The nanobody covered a largely helical face of a DUF465 domain-containing protein, where a few aliphatic side chains and a methionine lay among glutamates and histidines, with an acidic loop at one end.

Target sequence: MVKPEKRIEEDGMSNTPHELAEDFPDKVDLIHTLKEKDAHFAKLFDEYHEINGAVHRAETDIEPTDDLHLTEMRKQRMHLKDEIAHILNHQEDA

Starting nanobody: QVQLVETGGGLVQPGGSLRLSCTASGFTGTPILQTWYRQAPGKQRELVAVIIGSAGDKNYTDSVRGRFTISRDNTKNMVYLQMNSLKPEDTAVYYCNVLGSDSWGQGTQVTVSS

The predicted pose of the binder on its target:
């Protein structure tokens, strides 16, 4: 397996698992449209990215976090994704 | 090293109100997921309320929804819990926690009894 040759100072954001495009691959264009056109959706999107980054840093020990609090952070991420999914599934009918 | 200090607890009658404060220090970033938990005698520590992210959306456990309000002042690294219509079931030690803390404060005791 060949490692990337970049002496990597890349932040973890481009390699962060659980990005919305992974969970909604057939809705990437809709996500981009709503992020530009709908302030409420843009807020949820930004919150999801923010929480997902925080969970990733905690899971990889970059920012060690209490286990109970980490469990709660994961639950909040799930709630945000559910709300986003709800919006994406209803917008397709329009 | 993050330090968490909870204050504002006390003895109050049913139906009364208290306002809890959490001072968090030692941060190297902007805190998110500012959270209040509570632990009653013989029970596990449980979520009470959370501020989700920088936009400030909030979530509550069902038993306190409509009675408790979480808020914050990020310029002072303060998190608050306004507790109204208090019930004996709310008796517990209350703790805050935030992103980047791997420890707990001492908590603040809330006792609701006639």
């Amino acid at each position: 397996m060949v490692k990337p040759e970049k002496r990597i100072e890349e932040d973890g954001m481009s390699n962060t698992p659980h990005e919305l495009a992974e969970d909604f691959p057939d809705k990437v264009d809709l996500i981009h449209t709503l992020k530009e056109k709908d302030a409420h959706f843009a807020k949820l999107f930004d919150e999801y990215h923010e929480i997902n980054g925080a969970v990733h840093r905690a899971e990889t020990d970059i920012e060690p976090t209490d286990d109970l609090h980490l469990t709660e952070m994961r639950k909040q991420r799930m709630h945000l994704k559910d709300e986003i999914a709800h919006i994406l599934n209803h917008q397709e009918d329009a | 090293q993050v330090q968490l200090v909870e204050t504002g607890g006390g003895l109050v009658q049913p139906g009364g109100s208290l306002r809890l404060s959490c001072t968090a220090s030692g941060f190297t970033g902007t805190p998110i997921l500012q959270t209040w938990y509570r632990q009653a005698p013989g029970k596990q520590r449980e979520l009470v309320a959370v501020i989700i992210g920088s936009a400030g959306d909030k979530n509550y456990t069902d038993s306190v929804r409509g009675r408790f309000t979480i808020s914050r002042d990020n310029t002072k690294n303060m998190v608050y819990l306004q507790m109204n219509s208090l019930k004996p079931e709310d008796t517990a030690v209350y703790y805050c926690n935030v992103l980047g803390s791997d420890s707990w404060g001492q908590g603040t005791q809330v006792t609701v009894s006639s």

All structures and binding outcomes here are predictions, with no measurements behind them. Numbering is sequential along each chain and follows no antibody scheme.

Initially, binder L33 in CDR1 lay against target I51, M73 and Q76, and L99 in CDR3 against A54 and M73. CDR2 reached target K43, E47 and Q76, while the framework covered L68, H69 and E72. Each mutant was built on and compared with the template, the best design up to that point.

T35→K + S54→N + G100→T came out far behind in the prediction. Binder S54 had hydrogen-bonded to target E50, whereas T35 and G100 had only grazed the surface. The mutant could not be placed reliably, so the cause remained unclear.

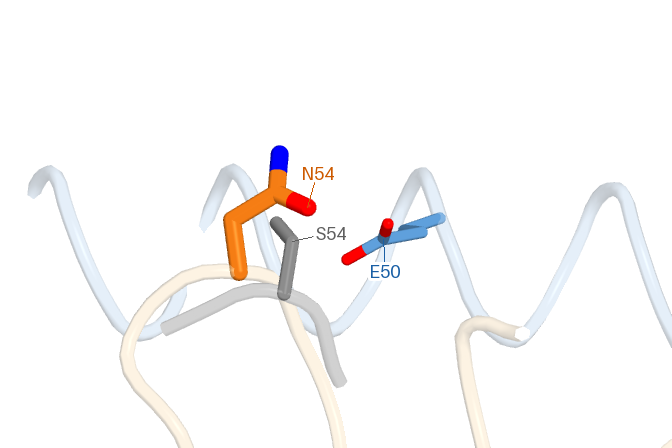
S54→N is overlaid on the earlier pose near target E50, with the old side chain gray, the new one orange and target residues blue. In every panel, a dashed line is a polar contact in that particular model; some don't hold up in repeat predictions, and the text doesn't count them.

L33→M + S54→Y + D102→S was predicted to improve binding and became the template. In a shifted pose, binder M33 kept target M73 and Q76 but released I51 and H69. Y54 exchanged the hydrogen bonds to target E50 for packing on K43 and E47 and a backbone hydrogen bond to E47, while S102 largely left the loop. Binder D57 lost both its salt bridge to K43 and its proximity to the like-charged E47. Aromatic packing or reduced repulsion may have helped.

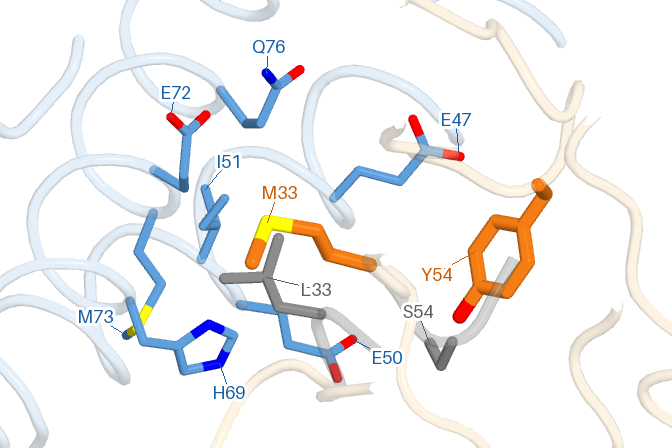
L33→M and S54→Y are shown with target E47, E50, M73 and Q76.

A55→L + D57→R + G100→R came out ahead in the prediction, and all three edits were carried forward. Binder R57 formed a salt bridge with target E83, where aspartate had lacked a steady partner. R100 bridged to target E63, which glycine had only brushed, although it also approached the target's own R57. L55 remained peripheral. Matching the acidic surface was a plausible benefit, but no edit was isolated.

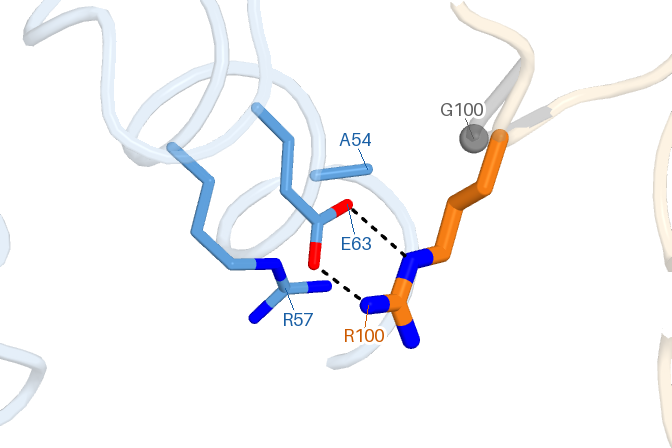
G100→R appears beside target A54, R57 and E63.

Q34→W + G53→N + R100→N was predicted to impair binding severely. Binder N100 replaced the E63 salt bridge with a hydrogen bond to target R57. Position 34 still had no steady contact, and position 53 still skimmed target E47, so any harm from those edits may have arisen within the nanobody.

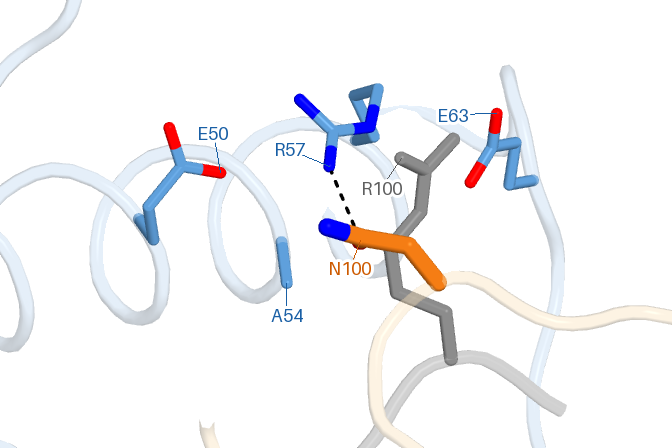
R100→N is drawn with target E50, A54, R57 and E63.

G53→L + R57→L + S102→P fell far behind in the prediction. Binder L57 could not keep the salt bridge to target E83 and found little packing in return. Positions 53 and 102 stayed marginal, but removing a glycine and adding a proline both restrict a backbone, which may have strained the loops.

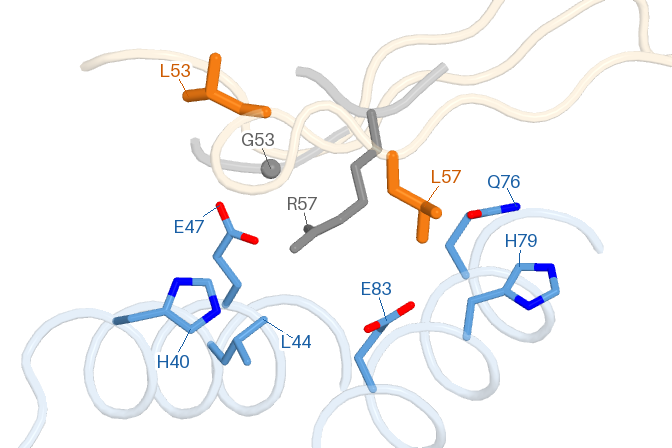
R57→L and G53→L are shown with target E47, Q76, H79 and E83.

For I32→A + R57→Y, the prediction was impaired binding. Binder A32 kept target E47 and touched I51 instead of E50, while Y57 gave up the E83 bridge and scarcely reached H79. This again suggested a use for positive charge at binder position 57, though the smaller alanine could have contributed.

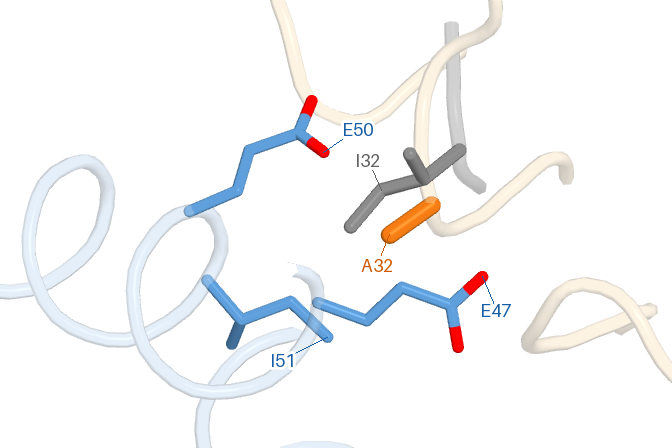
I32→A is seen against target E47, E50 and I51.

I32→K + V50→K came out a long way behind in the prediction. Binder K32 retained the packing on target E47 and E50 and added a salt bridge to E50, while K50 traded packing on Q76 for a bridge to E72. Partly burying a lysine means stripping away its water, a cost these new pairs may not have repaid.

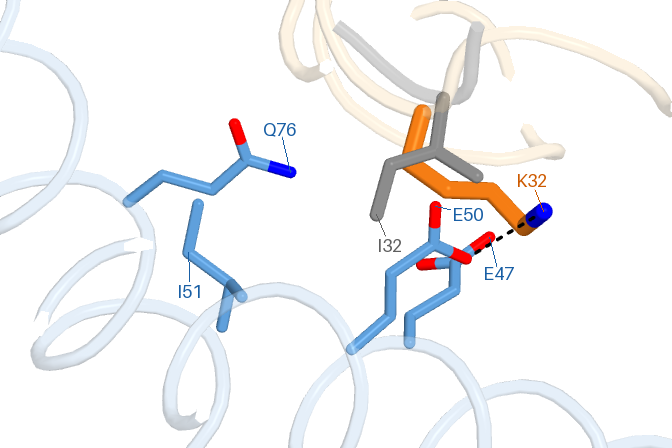
I32→K is displayed with target E47, E50, I51 and Q76.

I32→V + R100→N left predicted binding about unchanged, and the template stayed. Binder V32 preserved isoleucine's contacts and added target I51, while N100 had no lasting partner. Unless the edits offset each other, the E63 bridge was dispensable, which cast suspicion on Q34→W or G53→N in the earlier mutant containing R100→N.

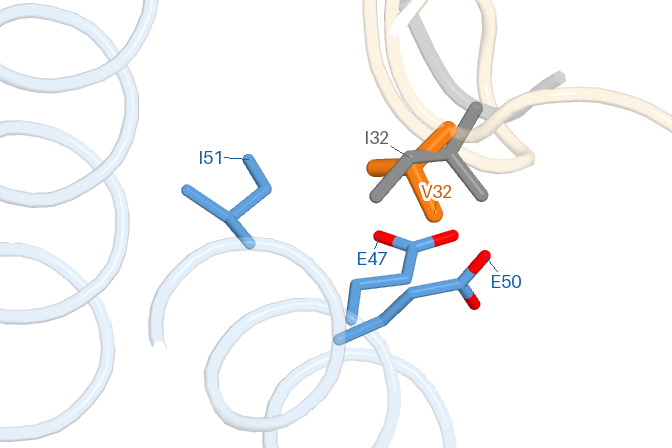
I32→V is shown beside target E47, E50 and I51.

With V50→I + L99→D + R100→F, binding was predicted to be greatly impaired. The nanobody adopted a different pose, with its F100 against target V28, I31, H32, K35 and F45. Binder L99 had nestled among target E50, I51, A54 and M73, and a carboxylate probably suited that partly hydrophobic, partly acidic site poorly.

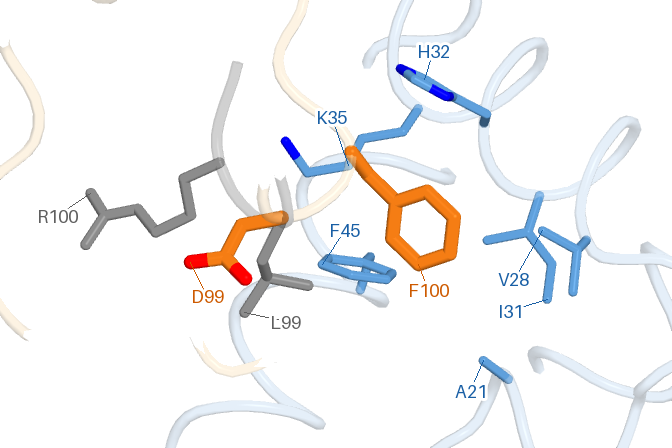
R100→F and L99→D appear near target V28, I31, H32, K35 and F45, with the old binder laid onto the new pose.

Y54→M + L99→H + S102→D finished far behind in the prediction. Binder H99 hydrogen-bonded to target E50 but lost A54 and M73. M54 still packed against target H40 and K43, without the former hydrogen bonds to H40 and E47, and D102 hardly met the loop. The new polar contact seemed a poor exchange for these losses.

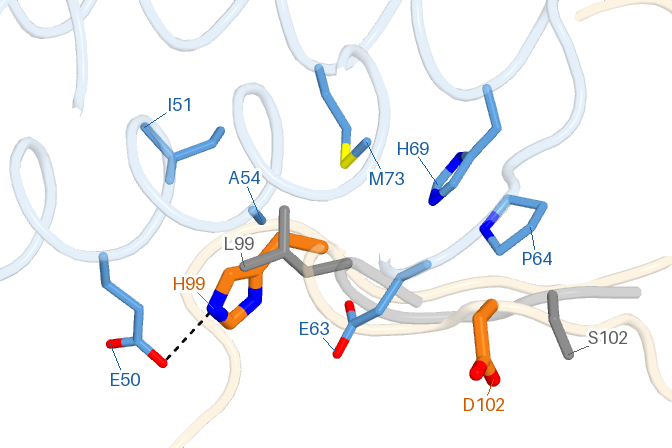
L99→H and S102→D are drawn with target E50, I51, A54, E63, P64 and M73.

T35→S + V50→Y was predicted to impair binding heavily. Binder V50 had rested on target Q76, with T35 at the fringe of H69 and E72. Tyrosine may have been too bulky, but no dependable pose emerged to support that idea.

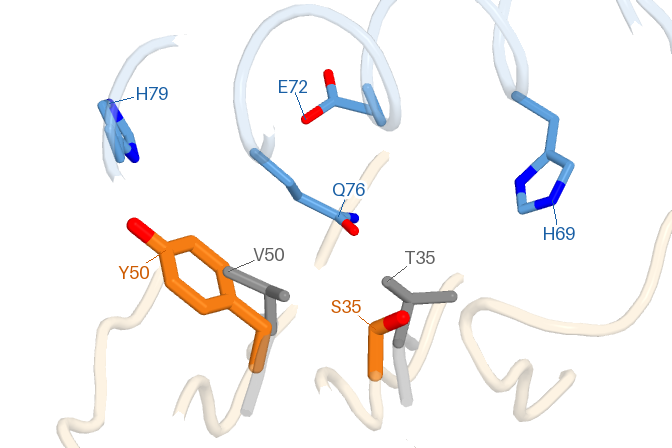
V50→Y and T35→S are shown with target H69, E72, Q76 and H79.

I52→R + N97→Q came out ahead in the prediction and became the template. Where binder I52 had packed only against target Q76, R52 lay along I51, Q76 and L80, hydrogen-bonded to Q76 and formed a salt bridge with E83. Q97 sat against target H69, as asparagine had. Arginine's long stem and charged tip offered the likelier explanation, although the edits were not tested separately.

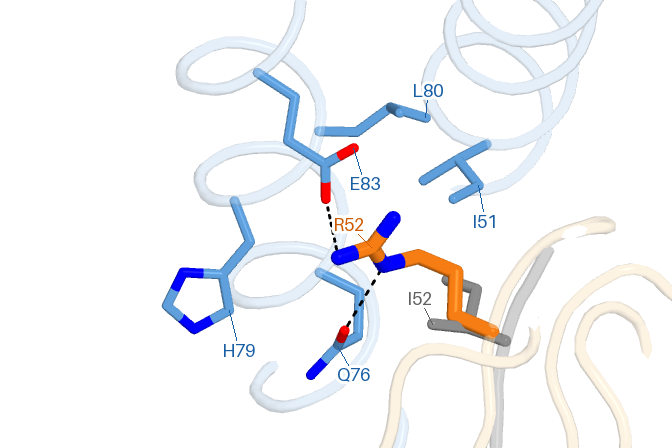
I52→R is seen among target I51, Q76, H79, L80 and E83.

V50→L + G53→N + Q97→H trailed far behind in the prediction. Binder L50 added packing on target E72, H97 added a hydrogen bond to H69, and N53 stayed marginal. However, binder M33 lost E72 and R52 lost Q76, suggesting that the larger side chains had disturbed their neighbours.

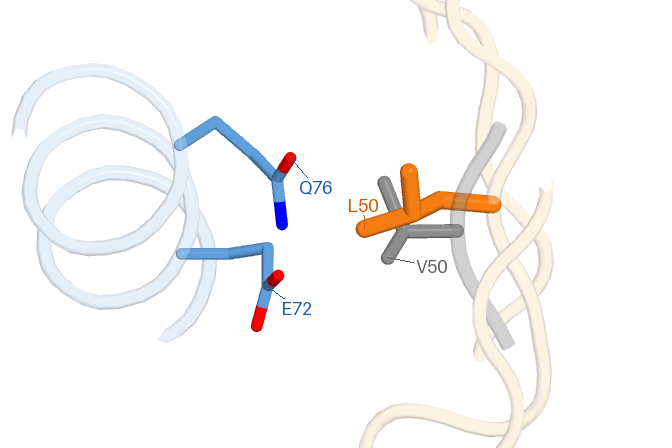
V50→L appears with target E72 and Q76.

G53→Y + L55→M + L99→A was predicted to impair binding sharply. Binder A99 retained only target M73, losing E50, I51, A54 and a backbone hydrogen bond to H69. M55 gained target K43, but Y53 added nothing substantial. Alanine probably left the leucine site underfilled, though the glycine was lost here too.

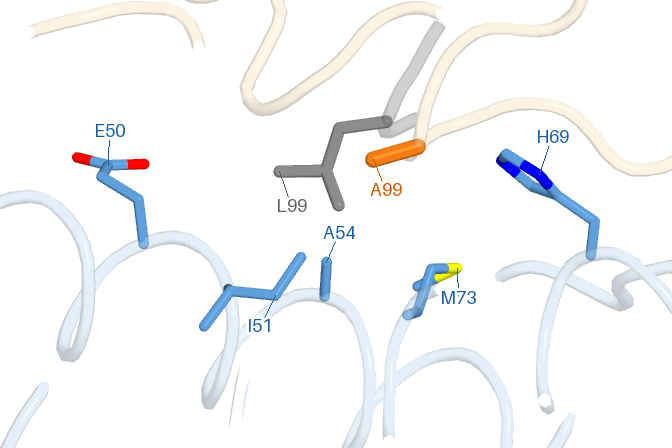
L99→A is shown amid target E50, I51, A54, H69 and M73.

R52→F + G53→N + R100→N landed far behind in the prediction. Binder F52 kept packing against target Q76 and L80 but lost the Q76 hydrogen bond and E83 bridge. N100 swapped its E63 bridge for hydrogen bonds to target A54 and T65. Binder N53 still only brushed E47, while its neighbour Y54 left target H40, consistent with a rearranged CDR2.

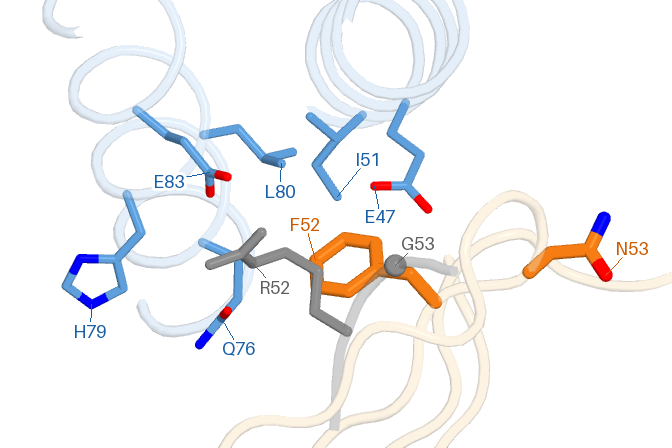
R52→F and G53→N are drawn with target E47, Q76, L80 and E83.

I32→R + G53→Y was predicted to impair binding greatly. Binder I32 had fitted against target E47, E50 and I51, with G53 also near E47. Two large replacements may have crowded that region, but the mutant's placement was too uncertain to tell.

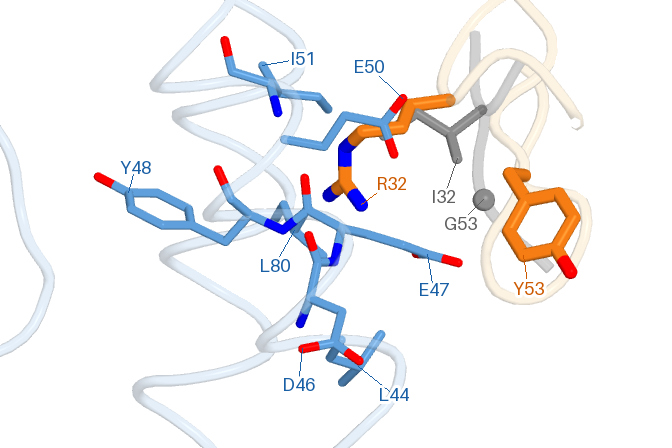
I32→R and G53→Y are overlaid on the earlier pose near target L44, E47, E50 and I51.

The best design was therefore the template carrying L33→M + I52→R + S54→Y + A55→L + D57→R + N97→Q + G100→R + D102→S. It came out far ahead of the starting nanobody in the prediction, with a confidently modelled interface.

Final nanobody: QVQLVETGGGLVQPGGSLRLSCTASGFTGTPIMQTWYRQAPGKQRELVAVIRGYLGRKNYTDSVRGRFTISRDNTKNMVYLQMNSLKPEDTAVYYCQVLRSSSWGQGTQVTVSS

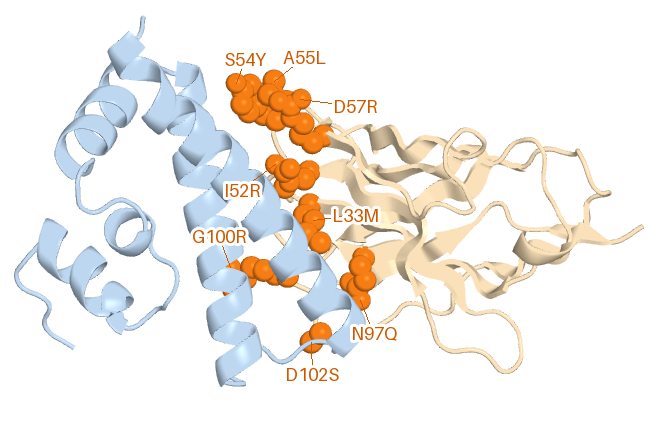
The final complex is shown with the target pale blue, the binder pale orange and side chains that differ from the start as orange spheres.

For this target, the predictions favored a hydrophobic centre of moderately sized side chains: binder L99 on target I51, A54 and M73, M33 on M73 and Q76, V50 on Q76, and isoleucine or valine at 32 along E47 and E50. Around it they favored arginines at binder positions 52 and 57 facing target E83, and a tyrosine at 54 that both packed against and hydrogen-bonded to H40. Framework Y37, R45, L47 and W104 covered target D66, L68, H69 and E72, while the charge at binder position 100 appeared optional.

The predictions disfavored mutants that shortened binder L99 or made it polar, enlarged V50, put a long basic residue at 32, removed either CDR2 arginine, or replaced G53 or T35. Because edits always came in groups, these remained inferences. Extra salt bridges alone did not ensure better predicted binding, and positive charge seemed most useful where it reached an acidic partner while leaving the hydrophobic centre intact.